# A nanobody against the helical face of a RelE/ParE toxin

The surface covered by this nanobody was mostly helical, with a neighbouring strand at one edge, and it mixed aromatic and aliphatic side chains with charged ones. It belonged to a type II toxin-antitoxin system RelE/ParE family toxin from Cytophagales.

Target sequence: MALQIIWTDEAKEEFRQTVAYLLDAFGDEVTEKHTDKLYHTLETLSQMPFIGKRHAEVPAIRQQVVRPYTVVCYTVVEEFLVVVNLKDSRKGGR

Starting nanobody: QVQLVETGGGLVQTGGSLRLSCKASGRPSYNRAVGWFRQAPGKERDFVAKIEVIFGDTTYADSVKGRFTISRDNASNMVYLLMNNLKPEDTAVYYCAAERFVGDSDDFETGVDYWGQGTQVTVSS

This is the structural model for those sequences.
């Protein structure tokens, strides 16, 4: 059964900032492609939540790269997949 | 790039139900939010409901809260508006609407990038 995806307020804001940046820097086509990849990655994680690499310092947090721009930081709580942060993959994940 | 096609409108008696459907062509994650507006004759277009595609949050106008339910099917990229306990004042043309990329979501009307053609809902006394 797929987990229900929920977002922290911080992750929502990071998503908005990512989209705004990509749109300004690369335009519609690149932004659409990346948001589509992110969406499908989240659907996959909701079904297979443990495929992401554990965070070295906070093992409850897992990370999944969505190339080339985004690292999804998430955790699983009960029936929820909680998106806690989106980080810029070009700066290295946190 | 995104085309929105509404179906499910029609004539219904007071207290009845209808389900409107909106099919978005194009990539599923392209839209930040999809929702519904309605326009009664001689009135401005009014917000009805929206769902945020990625985040899943729903928002309803006060006049429809508790009677209407918006939902989304990820697999088909369909957005539905289930309208229960319909009243004559719900009579309007209903438009599916989509917002591509996020700014602040305080005013969905201002952020709409795409509109459907509209489907008529008529609620008879």
């Amino acid at each position: 059964m797929a987990l229900q995806i929920i977002w922290t307020d911080e992750a929502k804001e990071e998503f908005r900032q990512t989209v705004a940046y990509l749109l300004d820097a690369f335009g519609d086509e690149v932004t659409e492609k990346h948001t589509d990849k992110l969406y499908h990655t989240l659907e996959t994680l909701s079904q297979m939540p443990f495929i992401g690499k554990r965070h070295a310092e906070v093992p409850a947090i897992r990370q999944q790269v969505v190339r080339p721009y985004t690292v999804v930081c998430y955790t699983v709580v009960e029936e929820f997949l909680v998106v806690v942060n989106l980080k810029d993959s070009r700066k290295g994940g946190r | 790039q995104v085309q929105l096609v509404e179906t499910g409108g029609g004539l219904v008696q007071t207290g009845g139900s209808l389900r409107l459907s909106c099919k978005a062509s194009g990539r599923p994650s392209y839209n930040r939010a999809v929702g519904w507006f309605r326009q009664a004759p001689g009135k401005e277009r009014d917000f009805v409901a929206k769902i945020e595609v990625i985040f899943g949050d729903t928002t309803y106008a006060d006049s429809v809260k508790g009677r209407f339910t918006i939902s989304r099917d990820n697999a088909s990229n369909m957005v539905y508006l289930l309208m229960n306990n319909l009243k004559p004042e719900d009579t309007a043309v209903y438009y599916c609407a989509a917002e591509r990329f996020v700014g602040d979501s305080d005013d969905f009307e201002t952020g709409v990038d795409y509109w459907g053609q509209g489907t008529q809902v008529t609620v008879s006394s």

Nothing here was measured: the structures were modelled, and every effect on binding was a computational judgement of the modelled interface. Residues are numbered sequentially along each chain, not by an antibody scheme.

In the starting model, the nanobody's CDR1 lay against target Glu32, Asp36 and Tyr39, and its CDR2 against Trp7, Lys12, Phe15 and Tyr39. CDR3 reached Val19 and Asp28, while framework residues Arg72 and Asn74 hydrogen-bonded to target Tyr39. Each mutant was built on, and compared with, the current lead, meaning the best design up to that point.

## The loops around target Phe15 and Val19

Val102Ser, in CDR3, left predicted affinity essentially unchanged and was not kept. Neither the valine nor the smaller, polar serine made steady contact with the toxin, so there was probably little to gain or lose.

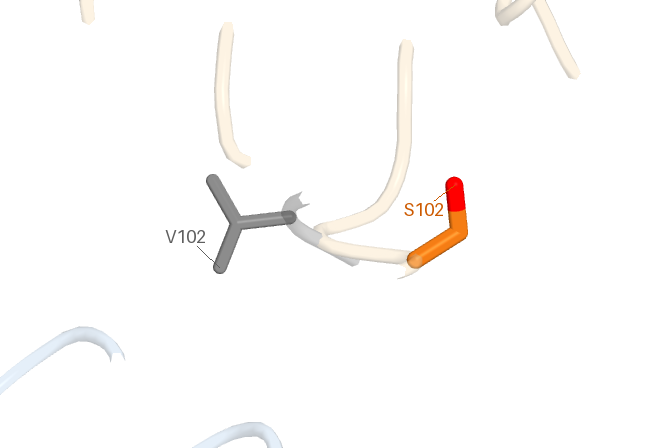
Val102Ser, with no target residue near enough to draw; close-ups show the old side chain in gray, the new one in orange and target residues in blue. Here and below, any dashes link polar atoms that lie close in one sampled model; the discussion ignores those that don't recur across predictions.

Phe55Arg/Phe101Trp was predicted to diminish binding sharply. In CDR2, Phe55 had packed against target Trp7, Lys12 and Phe15, while Phe101 in CDR3 had rested on Val19. The mutant could not be placed reliably on the toxin. A positive charge beside Lys12 or a bulkier ring beside Val19 could each have been responsible.

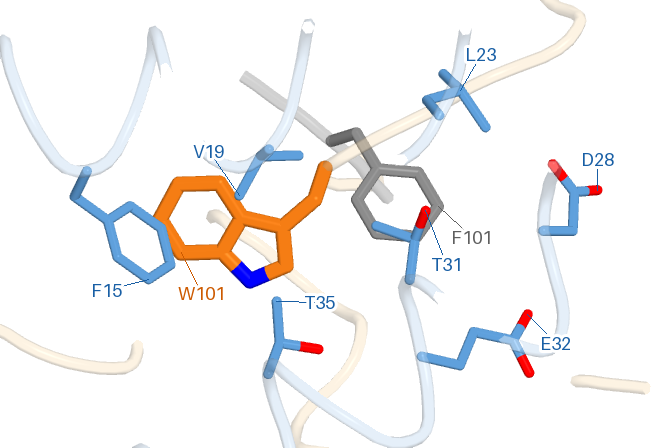
Phe101Trp, shown with target residues including Phe15, Val19 and Leu23.

For Arg32Leu/Phe55His, predicted affinity was lower. Removing CDR1's Arg32 might have eased repulsion from the target's nearby Arg16, but the mutant also put a smaller, more polar ring against Trp7 and Phe15. With no dependable pose, the effects could not be separated.

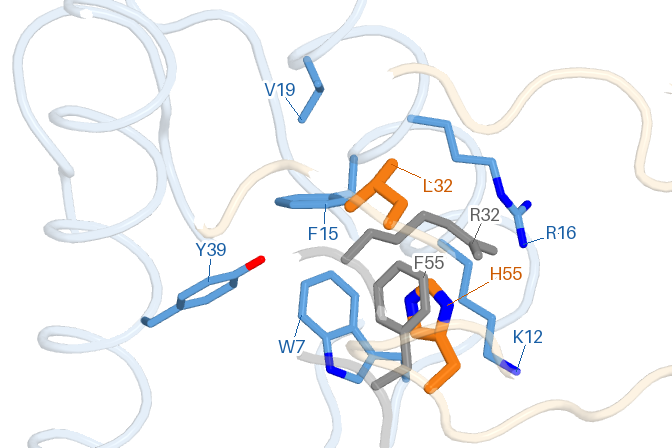
Arg32Leu and Phe55His, with target Trp7, Lys12, Phe15 and Arg16.

The CDR3 pair Arg100Tyr/Phe101His was also predicted to diminish binding. Arg100 had formed a salt bridge with target Asp28, which neutral tyrosine could not reproduce, and histidine was a less hydrophobic partner for Val19. Both explanations remained inferences, since the mutant's position was uncertain.

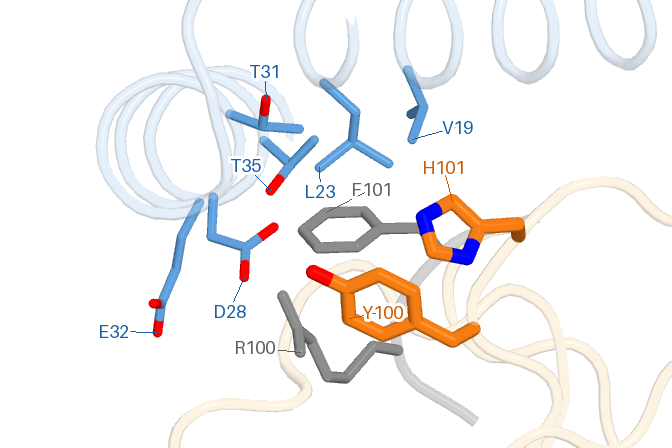
Arg100Tyr and Phe101His, with target residues including Val19, Leu23 and Asp28.

Pro28Val/Ile54Leu/Asp57Asn had lower predicted affinity, leaving the starting design as the current lead. Pro28 in CDR1 had packed on target Tyr39. In CDR2, Ile54 had touched Trp7, Phe15 and Tyr39, with a backbone hydrogen bond to Trp7, and Asp57 had formed a salt bridge with Lys12. Losing that charge pair was a plausible cost, but no trustworthy pose emerged and no mutation could be singled out.

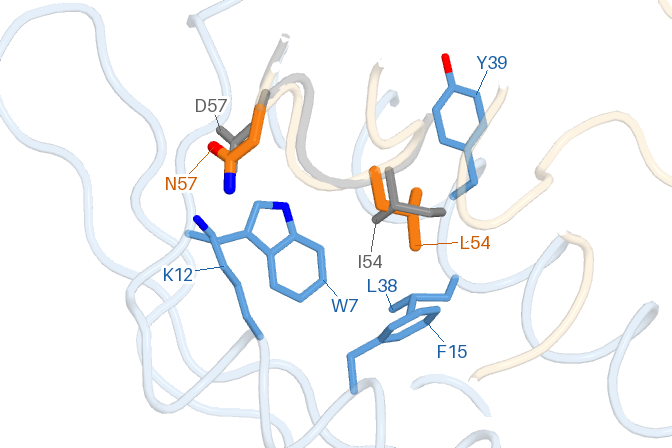
Ile54Leu and Asp57Asn, with target Trp7, Lys12, Phe15 and Tyr39.

## CDR1 and the target's acidic stretch

Tyr30Leu/Val53Ile was predicted to boost binding and became the current lead. Tyr30 had packed on target Glu32, whereas Leu30 lay against Asp28 and Thr31 as well. Even charged and polar residues have carbon atoms to pack on, and the compact leucine may have fitted among them more easily. Elsewhere, the nanobody's Arg27 gained packing on Asp28 and Glu29, and its Phe101 on Arg16. Position 53 in CDR2 had no steady target contact before or after, though an indirect contribution could not be excluded.

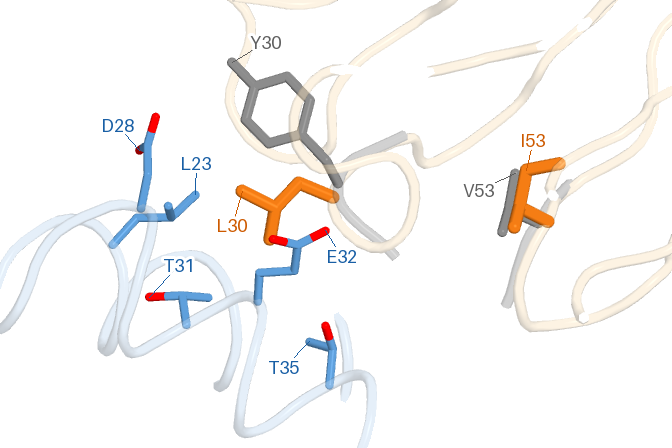
Tyr30Leu and Val53Ile, with target Leu23, Asp28, Thr31, Glu32 and Thr35.

With Arg27Ser, predicted affinity stayed about level, and the current lead was retained. Arg27 had stretched along target Asp28, Glu29 and Glu32, forming a salt bridge with the last. Serine offered a hydrogen bond to Glu32 instead, and the nanobody's Ser29 gained one to Thr35. These may have compensated, or the salt bridge may have been worth little, as is common where water competes for charges.

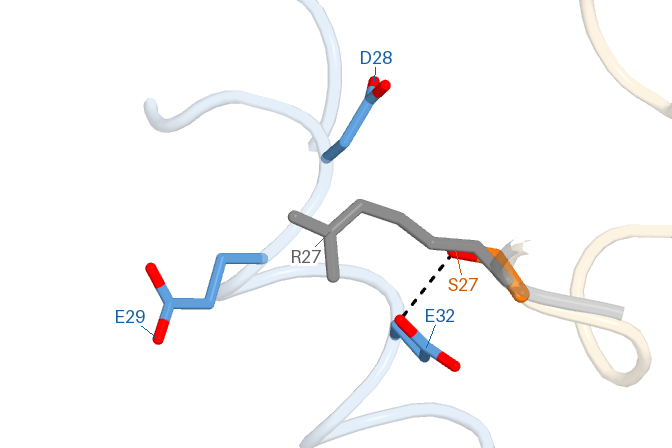
Arg27Ser, with target Asp28, Glu29 and Glu32.

## CDR2 beside target Trp7

Phe55Gly gave much lower predicted affinity and was discarded. Glycine removed the entire side chain that had packed on target Trp7, Lys12 and Phe15, and the model no longer settled on a pose. Because this mutation came alone, it pointed to Phe55 as an anchor, although added loop flexibility might also have mattered.

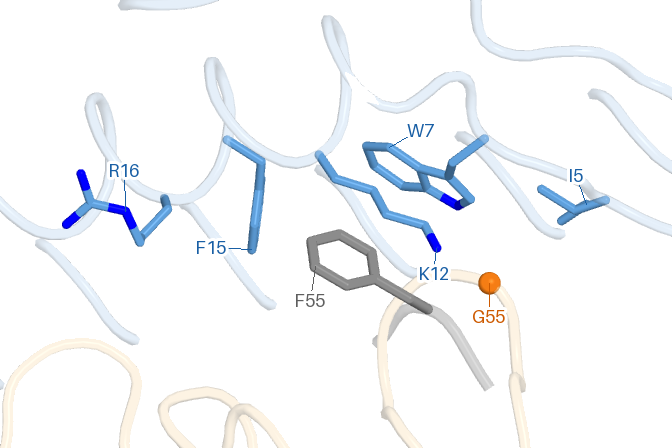
Phe55Gly, with target Ile5, Trp7, Lys12, Phe15 and Arg16.

Phe55Trp was predicted to diminish binding and was set aside too. Tryptophan preserved the aromatic character that suited target Trp7 and Phe15, yet yielded no reliable pose. Its larger ring system may have been the wrong shape for the space phenylalanine had filled.

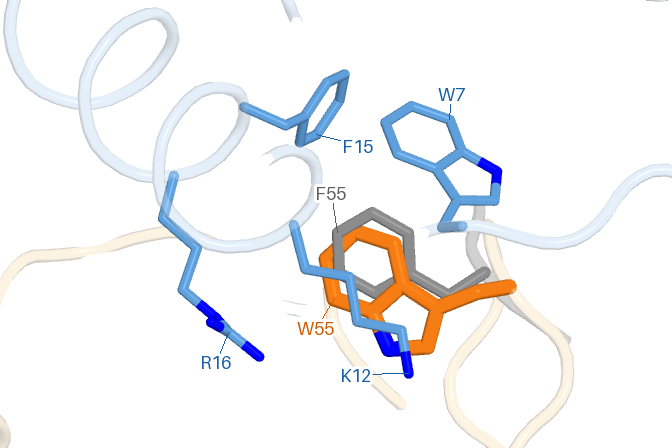
Phe55Trp, with target Trp7, Lys12, Phe15 and Arg16.

## CDR3 near target Asp24

Predicted affinity was higher for Ser105Arg, which was carried forward. Ser105 had made no steady contact, and the arginine only grazed target Asp24. The nanobody's Ser29 gained hydrogen bonds to Thr35 and the Glu32 backbone, but its Phe101 lost packing on Arg16, its Val102 lost packing on Leu23, and its Asp104 came close to the like-charged Asp24. A positive charge near an acidic surface may have helped, but these mixed changes did not clearly explain the result.

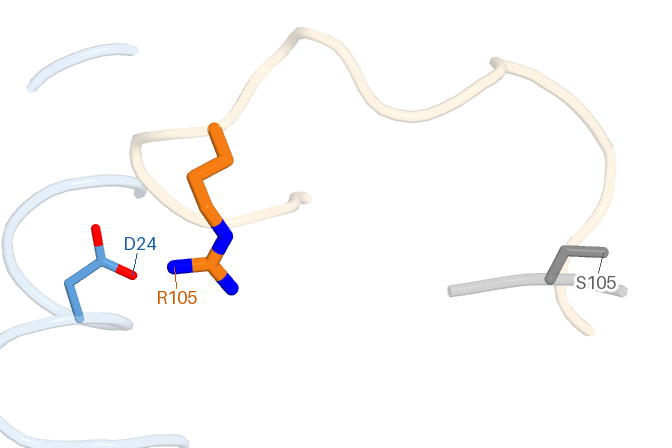
Ser105Arg, with target Asp24.

Ile54Val/Val102Ser/Gly103Leu was predicted to boost binding and took over as the current lead. Where Gly103 had only brushed the toxin, Leu103 packed on Ala20, Tyr21 and Asp24, presumably burying more nonpolar surface. Val54 kept contact with target Trp7, Phe15 and Tyr39 but gave up Leu42, and Ser102 barely reached Ala20.

Around target Arg16, the nanobody's Glu52 formed a salt bridge, and its Arg32 packed alongside despite their like charges. Asp104 no longer sat close to target Asp24, while Ser29 lost its bond to the Glu32 backbone. Leu103 was an attractive explanation, especially as Val102Ser alone had been neutral earlier, but it was never tested separately.

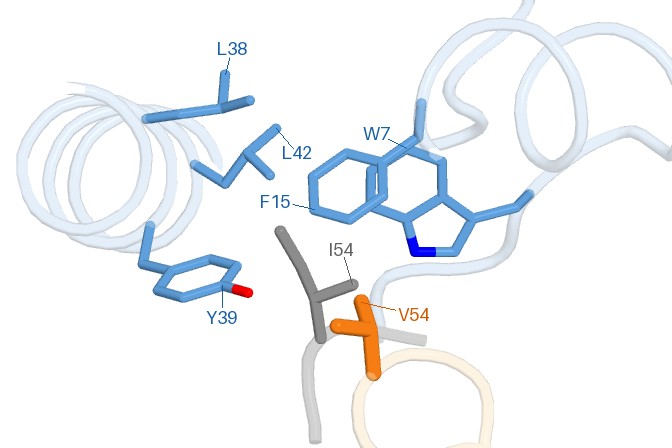
Ile54Val, with target Trp7, Phe15, Leu38, Tyr39 and Leu42.

## Around target Arg16 and along the helices

With Phe55Tyr, predicted affinity was far lower, so phenylalanine stayed. In the current lead, Phe55 packed on target Arg16 as well as Trp7, Lys12 and Phe15. Tyrosine kept the latter contacts and added a hydrogen bond to the Lys12 backbone, but lost Arg16. The salt bridge from Glu52 to Arg16 also disappeared, and the nanobody's Arg105 came near that same positive side chain. Accommodating the hydroxyl apparently disturbed more than its new hydrogen bond repaid.

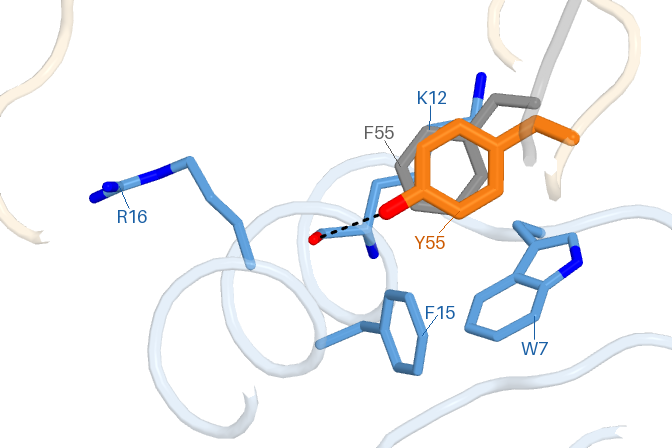
Phe55Tyr, with target Trp7, Lys12, Phe15 and Arg16.

Phe55His, now on its own, was predicted to diminish binding severely and was dropped. No dependable pose replaced the packing on target Trp7, Lys12, Phe15 and Arg16. Together with the glycine, tryptophan and tyrosine mutants, this suggested a site sensitive to both size and polarity.

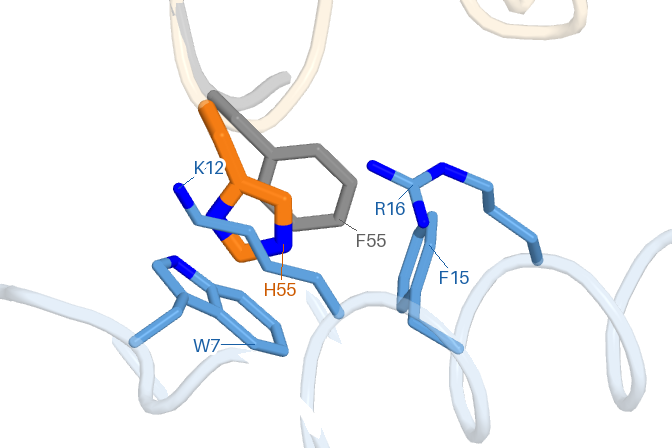
Phe55His, with target Trp7, Lys12, Phe15 and Arg16.

For Arg32Pro/Arg100Lys, predicted affinity was much lower, and the current lead stood. Proline lost Arg32's packing on target Arg16, while Lys100 kept the salt bridge to Asp28 and added one to Glu32. The whole nanobody shifted: Leu30 moved from target Leu23 and Asp28 to Tyr39, Arg27 left Asp28, and Phe101 gained Leu23 and Thr31. Proline may have distorted CDR1, though lysine could also have driven the shift. Removing a like-charge pair and adding a salt bridge had not been enough.

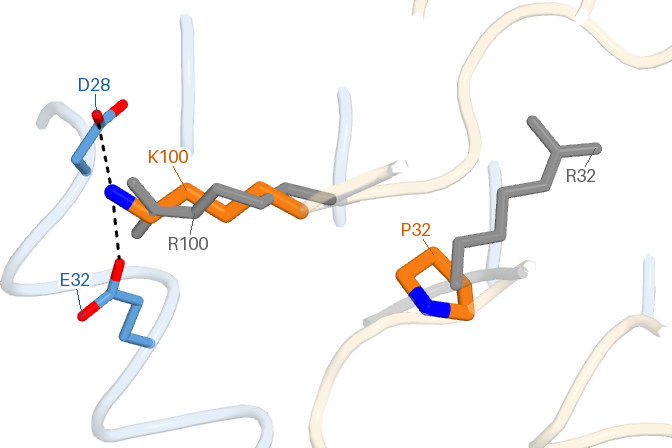
Arg32Pro and Arg100Lys, with target Asp28 and Glu32.

Leu30Tyr/Phe55Ser was predicted to diminish binding greatly and was not kept. It replaced the leucine packed on target Leu23, Asp28, Thr31 and Glu32, and swapped the Phe55 ring for a small polar group. The resulting pose was too uncertain to read. Given the earlier mutants at position 55, serine alone might have accounted for the loss.

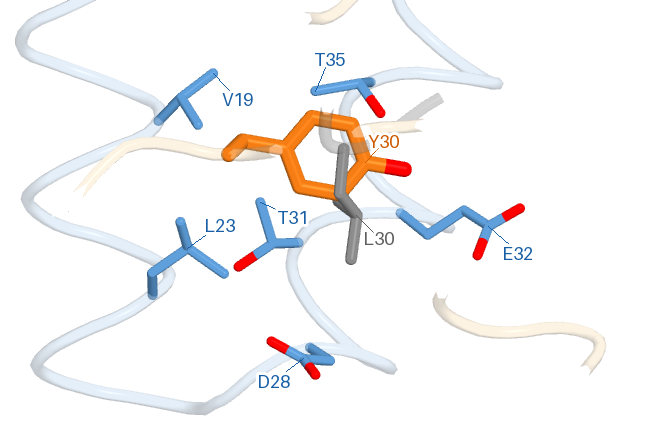
Leu30Tyr, with target residues including Leu23, Asp28, Thr31 and Glu32.

Phe101Tyr had higher predicted affinity and was adopted. Both rings packed on target Phe15, Arg16, Val19 and Ala20, and the hydroxyl showed no hydrogen bond to the toxin. The nanobody's Ser29 gained a hydrogen bond to Glu32, while its Val54 lost Trp7 and Tyr39. The contacts offered no clear reason for the gain, but the same added hydroxyl had fared very differently at position 55.

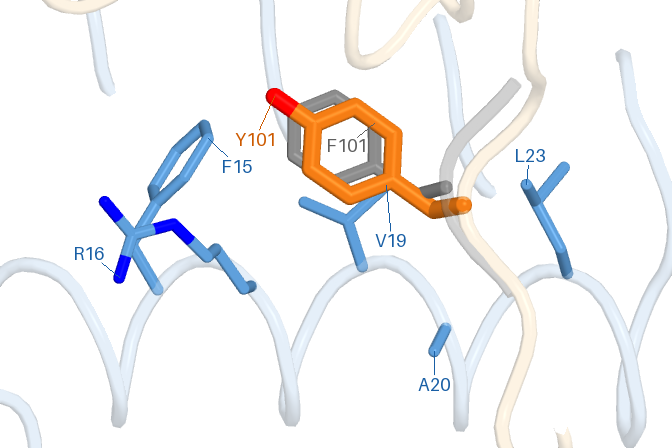
Phe101Tyr, with target Phe15, Arg16, Val19, Ala20 and Leu23.

## The interface as a whole

That last mutant was the best design overall, with a confidently modelled interface and far higher predicted affinity than the start. It carried Tyr30Leu/Val53Ile/Ile54Val/Phe101Tyr/Val102Ser/Gly103Leu/Ser105Arg.

Final nanobody: QVQLVETGGGLVQTGGSLRLSCKASGRPSLNRAVGWFRQAPGKERDFVAKIEIVFGDTTYADSVKGRFTISRDNASNMVYLLMNNLKPEDTAVYYCAAERYSLDRDDFETGVDYWGQGTQVTVSS

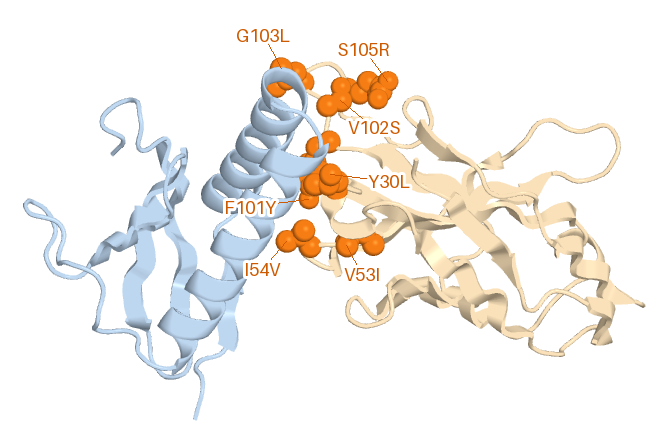
The final complex, with the target in pale blue, the nanobody in pale orange and side chains that differ from the start as orange spheres.

Above all, the predictions favored phenylalanine at nanobody position 55, against target Trp7, Lys12, Phe15 and Arg16. They also favored tyrosine over phenylalanine at 101, along Phe15 to Ala20, and arginine over serine at 105, near Asp24. Leucine at 30, against Leu23 and the acidic stretch, and leucine at 103, against Ala20 and Tyr21, belonged to favored combinations, though neither was isolated.

Around this packing, the best model paired nanobody Glu52 with target Arg16, Asp57 with Lys12, and Arg100 with Asp28. Those charges looked worth preserving, although none was tested alone, whereas positions 27 and 102 tolerated serine. The predictions argued against making position 55 smaller, larger or more polar, against combining proline at 32 with lysine at 100, and against trading established packing for an extra hydrogen bond or salt bridge.